A binder for this site has to cover a proline-rich, largely nonpolar loop while also suiting the charged and polar side chains on the helices around it. The target is a DUF2487 domain-containing protein from Bacillaceae.

Target sequence: MKWTAGDAASYLESADYVDTAVVPLIQADFGTGLKHAAAEGEYALLISEDLERQLKGRVFLMPPVSYLKDAAEDAENTVQQWYINLEKSFSHIFFMTSDPYWKTKEDFANGKVIYLPPVPMEHMDESLKRKMVEDQVSQIMNIFLQFWRGK

The starting design is a helical minibinder of 92 residues: GILELLKYVLKVLKEILKDVKANPSSVKKQIKRMIDLYEEVKAKGMSKDLYEIVLGLTRSQVKLVKKMNAKQFISFVRYAIVSTEEEIARRQ

The predicted pose of the binder on its target:
Amino acid sequence: MKWTAGDAASYLESADYVDTAVVPLIQADFGTGLKHAAAEGEYALLISEDLERQLKGRVFLMPPVSYLKDAAEDAENTVQQWYINLEKSFSHIFFMTSDPYWKTKEDFANGKVIYLPPVPMEHMDESLKRKMVEDQVSQIMNIFLQFWRGK
Amino acid sequence: GILELLKYVLKVLKEILKDVKANPSSVKKQIKRMIDLYEEVKAKGMSKDLYEIVLGLTRSQVKLVKKMNAKQFISFVRYAIVSTEEEIARRQ
Repeated sequence: MKWTAGDAASYLESADYVDTAVVPLIQADFGTGLKHAAAEGEYALLISEDLERQLKGRVFLMPPVSYLKDAAEDAENTVQQWYINLEKSFSHIFFMTSDPYWKTKEDFANGKVIYLPPVPMEHMDESLKRKMVEDQVSQIMNIFLQFWRGK
Repeated sequence: GILELLKYVLKVLKEILKDVKANPSSVKKQIKRMIDLYEEVKAKGMSKDLYEIVLGLTRSQVKLVKKMNAKQFISFVRYAIVSTEEEIARRQ
């Protein structure tokens, strides 16, 4: 399921089966940090979109939560509010990010912040991109399986 | 300790970038230098969480890096340099 009115309508008809929310977390930065931050966000979105595509029957891909690099502490409050609201409807909540700021943060009771070691997609041919995405998605699916089993 | 190891990583990554830019036909040699750096920092006790941030390498991604041409590898190393610079800055 994606964040569209059509998918939302389908979700409301099958909500018991779509029990997992995936939320991309994207740092924005500017000046000398612009390209690096954009590469992080691009990769996190690419992985999140491929996870949704492979897990359509169980995963709802949320709009990304974005924040400025200098406001990461404020972003913690925003992420907490997303979690509180999502857990009302979803049994599992995964925040997906290539921003290492989140690696030291504690997991939620029914969720986790998953760090994605980013690969800069600039200059990659489609074959190499596909293989790198497949490798990362396979690892993330194993994490999802562990959480789904433990619930 | 960890700050000195990160500064060492940065030095080696900058040398790799310089050498592959100067001689793109050396890309396979420079990829090997980066893989050797990855194994070295693991042996010196750098955590999995940290070397994934600064080198952008998981065990499975090492196989994919070996397939990069010089242009792709230069982009990859530039990214790793910035990630390492940011980790150093956070600890100073």

All structures and outcomes here are computed, so each verdict reflects a modelled interface and not a laboratory measurement. Each variant is made by editing the current lead, the best binder design so far, and is compared with it.

## Variant 1: Y79→F

What is the predicted effect of Y79→F on binding to the target? Strongly positive. On binder helix 5, Y79 rests against target H36, A39, P118 and P120. F79 keeps these neighbours and adds target E40, while binder F76 gains contact with target V119. Only a hydroxyl is removed, which suggests that this patch suits an aromatic ring but accommodates a polar tip poorly. This variant becomes the current lead.

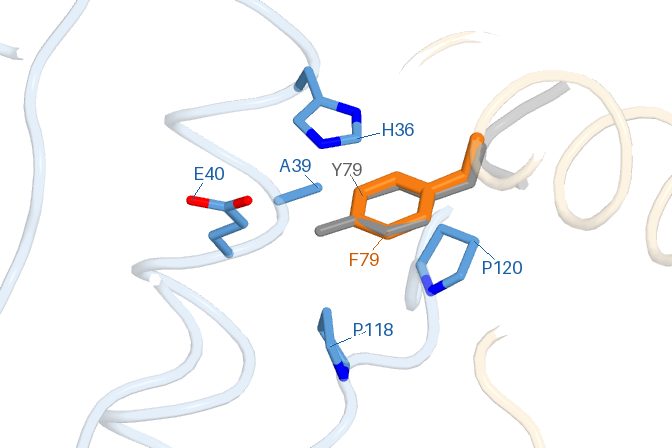
Y79→F beside target H36, A39, E40, P118 and P120, with the old side chain gray, the new one orange and target residues blue. Here and below, any dashes link polar atoms that lie close in one sampled model; the description keeps to bonds found in a majority of the models.

## Variant 2: F79→S

Would the F79→S variant be expected to bind less well than the current lead? Yes, far less well. Serine only grazes target H36 and P120, leaving most of the ring's patch uncovered. Binder M68, F76 and S83 lose contacts too, and new ones from binder T58 and Q61 do not compensate. A small polar side chain probably cannot replace the ring's broad nonpolar surface, so F79 stays.

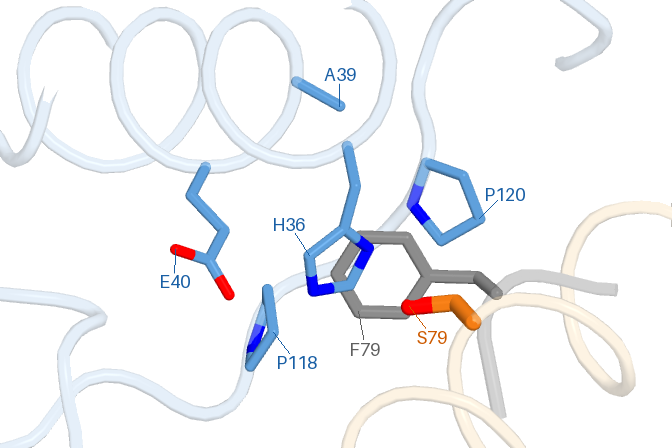
F79→S with target H36, A39, E40, P118 and P120.

## Variant 3: I53→L/L64→I

Is I53→L/L64→I modelled as a stronger or weaker binder than the current lead? Weaker. On binder helix 3, I53 lies against target P100, K103 and Y115, whereas leucine keeps only P100. On helix 4, isoleucine at 64 retains target L128 and M132 but loses K131. Both edits preserve size and hydrophobicity while moving a branch point, so shape seems to matter. Their separate costs are unknown, and neither is kept.

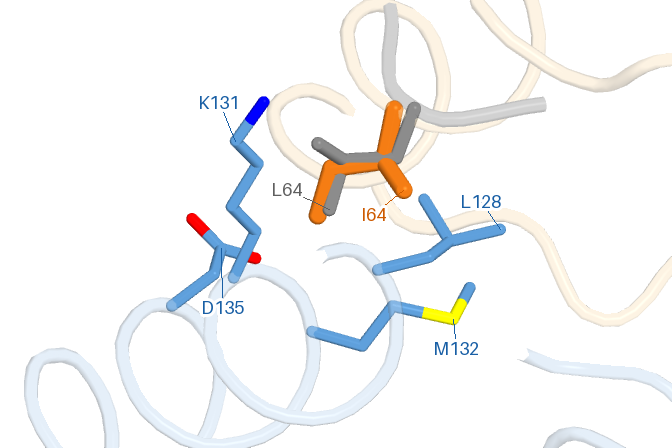
L64→I with target L128, K131, M132 and D135.

## Variant 4: K71→G

In which direction does K71→G shift predicted affinity? Downward. K71, on binder helix 5, leans on target H123, and glycine makes no lasting contact. Binder Q72 also loses its packing on H123 and its hydrogen bond to that residue's backbone, although binder S75 picks up contacts there. The missing side chain and glycine's tendency to loosen helices may both contribute. The current lead keeps K71.

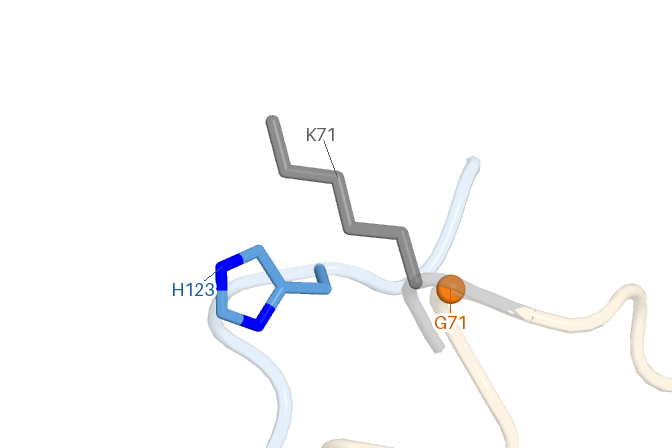
K71→G with target H123.

## Variant 5: S75→A

What consequence does S75→A have for computed binding? Essentially none. Serine at this helix 5 position only brushes target P120, E122 and H123, and alanine does the same. Binder M68 loses contact with target M124 at no evident cost. The serine hydroxyl appears to contribute little, and with nothing gained, the edit is not carried forward.

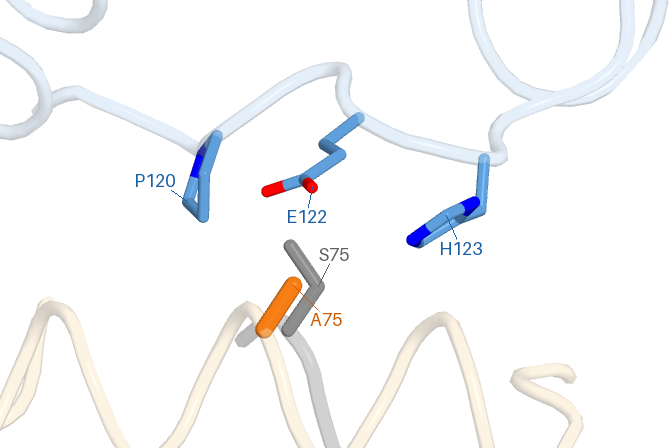
S75→A with target P120, E122 and H123.

## Variant 6: S75→Y/S83→T

What is the modelled effect of S75→Y/S83→T on binding? Strongly negative. Y75 settles against target H123, but binder Q72 loses its hold on that residue, and binder E52 comes away from target P117. Further along helix 5, T83 lacks the hydrogen bond that serine makes to target H36. The bulky tyrosine may displace Q72, and threonine's extra methyl may misalign its hydroxyl, but either edit could account for the drop. Both are discarded.

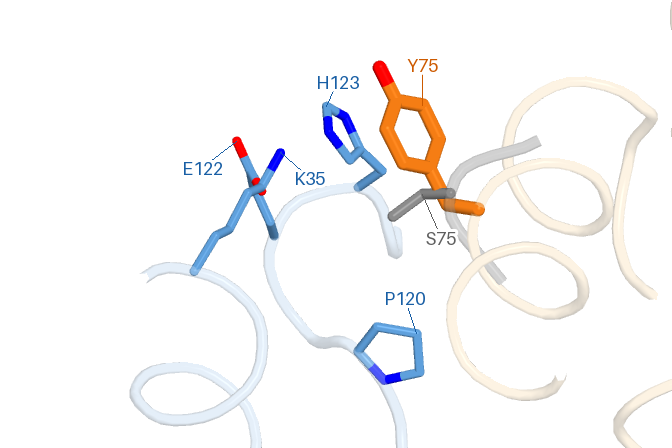
S75→Y with target K35, P120, E122 and H123.

## Variant 7: F79→N

Is the F79→N variant predicted to bind less well than the current lead? Yes, by a wide margin. F79 spans target H36, A39, E40, P118 and P120, but the asparagine variant cannot be placed reliably on the target, so its contacts cannot be described. A short polar amide is plausibly a poor substitute for the ring, much as serine is. F79 remains.

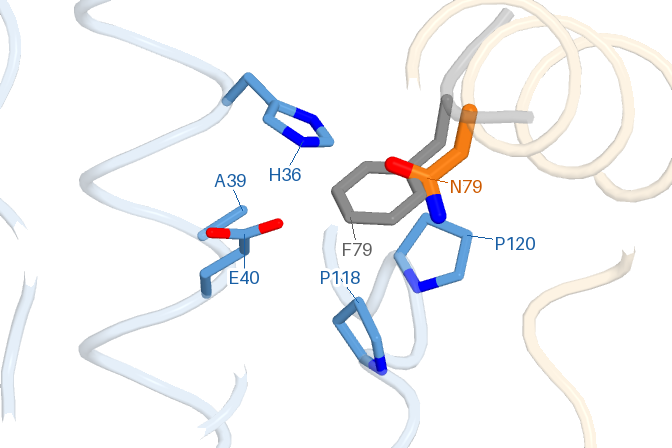
F79→N with target H36, A39, E40, P118 and P120.

## Variant 8: T58→N/K67→E

Is T58→N/K67→E expected to be a stronger or weaker binder than the current lead? Stronger. On binder helix 4, K67 puts a positive charge near target K131, and glutamate turns that pairing into a salt bridge. In a binder loop, T58 touches target P117, while N58 has no stable partner. The charge reversal is the more obvious explanation, though neither edit is tested alone. Both are carried into the new current lead.

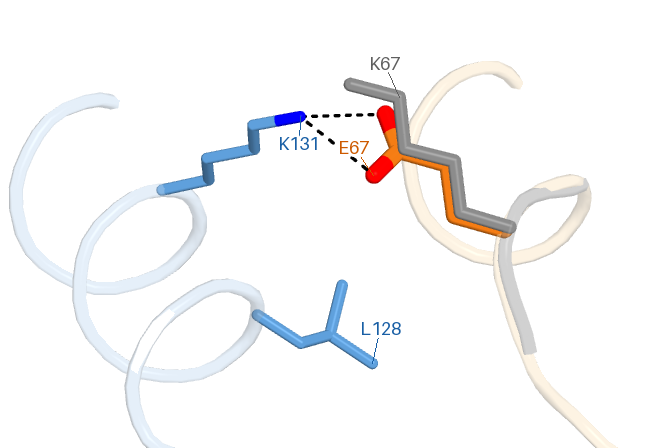
K67→E with target L128 and K131.

## Variant 9: E67→L

Which way does E67→L move computed affinity? Neither way; it stays about level. The salt bridge to target K131 disappears, and leucine lies against target L128 instead. Nonpolar contact may make up for the lost charge pair, or the main requirement here may simply be to avoid a positive charge beside K131. The current lead retains E67.

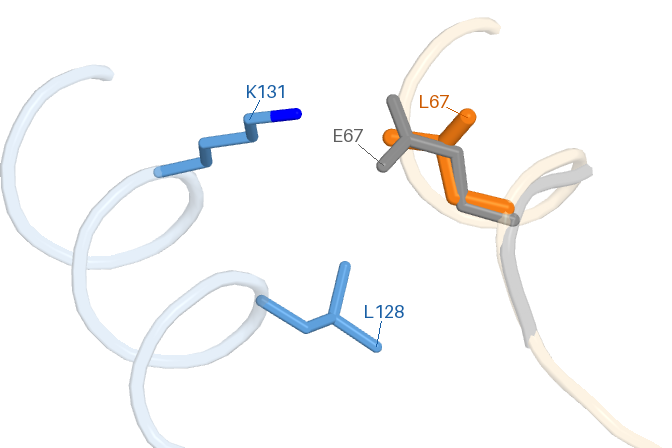
E67→L with target L128 and K131.

## Variant 10: I53→Y/R90→V

What does I53→Y/R90→V do to predicted binding? It makes it much weaker. Y53 keeps target P100 but loses K103 and Y115, and the salt bridge from binder D49 to K103 breaks. On helix 5, R90 only skims target P100 and Y101, and valine makes no steady contact. The losses point toward a poorly fitting ring at 53, although a cost from R90→V cannot be excluded. Neither edit is kept.

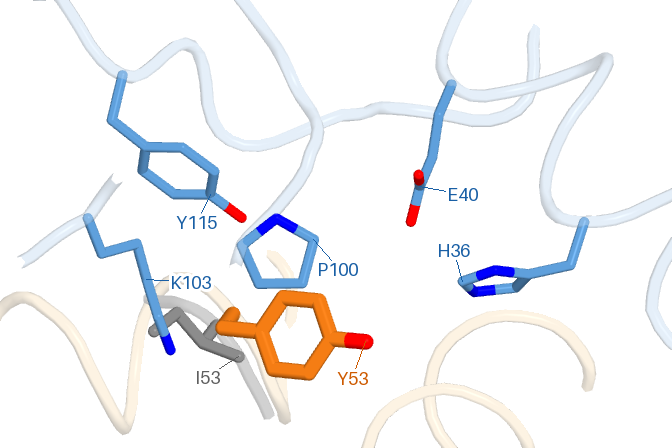
I53→Y with target H36, E40, P100, K103 and Y115.

## Variant 11: D49→E/E52→Y

What is the expected effect of D49→E/E52→Y on binding? Negative. Both positions lie on binder helix 3. E49 still touches target K103 but lacks aspartate's salt bridge, perhaps because the longer side chain misplaces the charge. Y52 makes only glancing contact with target P117, where glutamate sits snugly. A new hydrogen bond from binder N58 to target Q139 does not offset the changes, and the pair is dropped without showing which edit costs more.

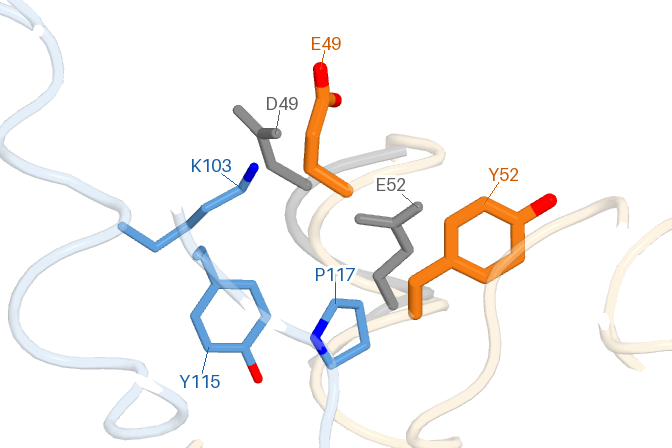
D49→E/E52→Y with target K103, Y115 and P117.

## Variant 12: F79→V

Would the F79→V variant be predicted to bind less well than the current lead? Yes, much less well. Of the ring's target neighbours, valine holds only P120. Contacts shift elsewhere too, with gains at binder N58, Q61 and S75 and losses at E52, M68 and F76. Hydrophobicity alone seems insufficient at 79, where the side chain probably also needs the reach and flat face of a ring. F79 is retained.

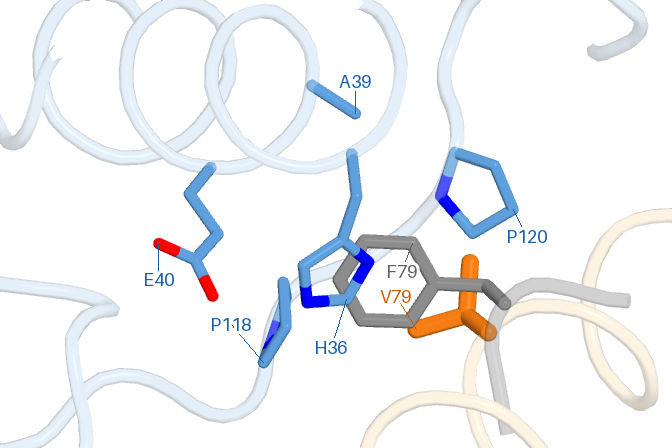
F79→V with target H36, A39, E40, P118 and P120.

## Variant 13: F76→E

Is F76→E computed to be a stronger or weaker binder than the current lead? Far weaker. F76, on binder helix 5, presses against target V119, whereas glutamate scarcely meets V119 or P120. These nonpolar side chains offer a carboxylate no partner, so the edit probably sacrifices hydrophobic contact and partly shields a charge from water. The current lead keeps F76.

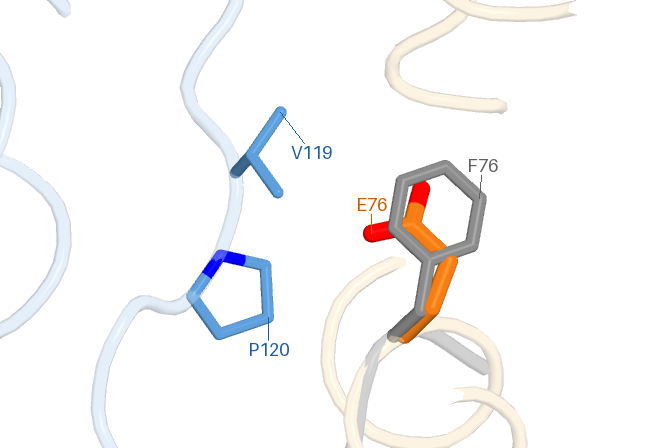
F76→E with target V119 and P120.

## Variant 14: Q61→R

In which direction does Q61→R shift modelled affinity? Sharply upward. From binder helix 4, Q61 hardly reaches target Y43, P117, V119 and Q136. Arginine forms hydrogen bonds to Y43, Q136 and the backbone of P117, and also lies along P117 and V119. Its length and its guanidinium group, a versatile hydrogen bond donor, seem to suit a spot that is partly nonpolar and partly polar. This variant becomes the current lead.

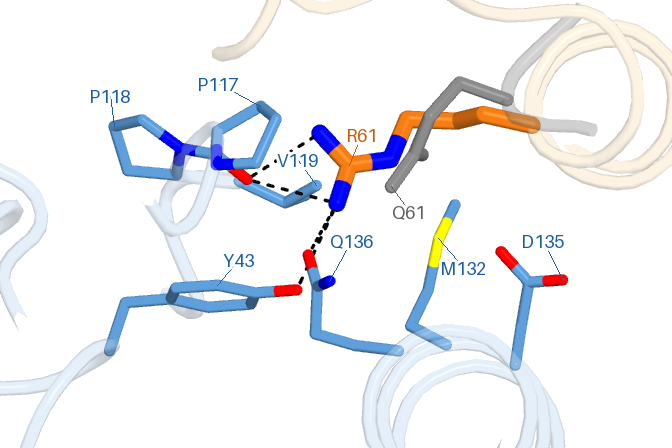
Q61→R with target Y43, P117, P118, V119, M132, D135 and Q136.

## Variant 15: S60→L

What consequence does S60→L have for predicted binding? It becomes weaker. S60, on binder helix 4, forms hydrogen bonds to target D135 and Q139, which a leucine side chain cannot do. Binder L64 also loses contact with D135, while binder M68 regains target M124. This polar spot appears to prefer a small hydroxyl to nonpolar bulk, and S60 stays.

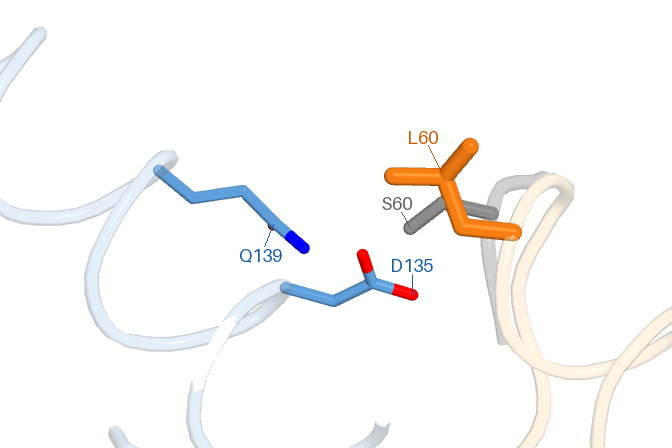
S60→L with target D135 and Q139.

## Variant 16: I53→F

What is the computed effect of I53→F on binding? Negative. Like leucine and tyrosine before it, phenylalanine keeps target P100 but loses K103 and Y115. Binder D49 trades its salt bridge with K103 for a backbone hydrogen bond. Because this edit is made alone, it supports the inference that isoleucine's compact, branched shape fits here better than a ring. It is not adopted.

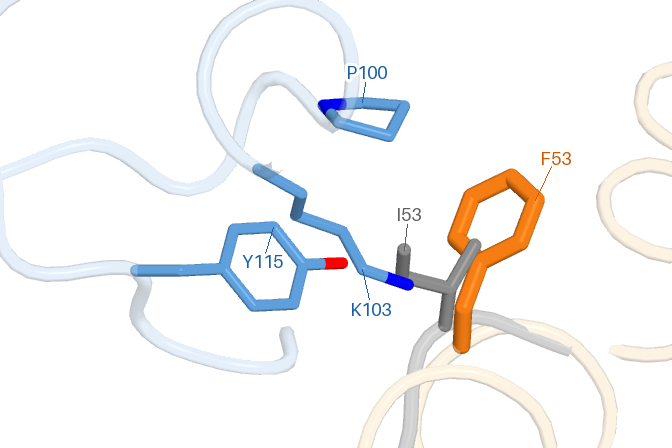
I53→F with target P100, K103 and Y115.

## What this target wants

The best design overall is variant 14, which carries T58→N/Q61→R/K67→E/Y79→F and is predicted to bind far better than the start.

Its sequence: GILELLKYVLKVLKEILKDVKANPSSVKKQIKRMIDLYEEVKAKGMSKDLYEIVLGLNRSRVKLVKEMNAKQFISFVRFAIVSTEEEIARRQ

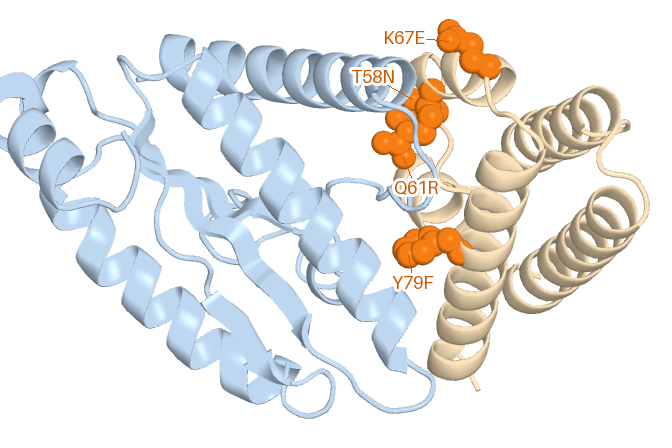
The final complex, with the target pale blue, the binder pale orange and the side chains that differ from the start shown as orange spheres.

The predictions favor a binder that grips the target's P117 to P120 loop with phenylalanines at 76 and 79 and an arginine at 61, which also bonds to target Y43 and Q136. Around this core, they favor I53 against target P100, K103 and Y115, S60 beside target D135 and Q139, and K71 against target H123. Binder D49, E52, L64 and S83 look worth keeping, though the evidence comes only from paired edits. Glutamate and leucine serve about equally at 67, as do serine and alanine at 75.

On the binder, the predictions argue against a small or polar-tipped side chain at 79, a negative charge at 76, an aromatic ring at 53, nonpolar bulk at 60 and glycine at 71. With less certainty, they also disfavor a bulky residue at 75 and a positive charge at 67, next to target K131.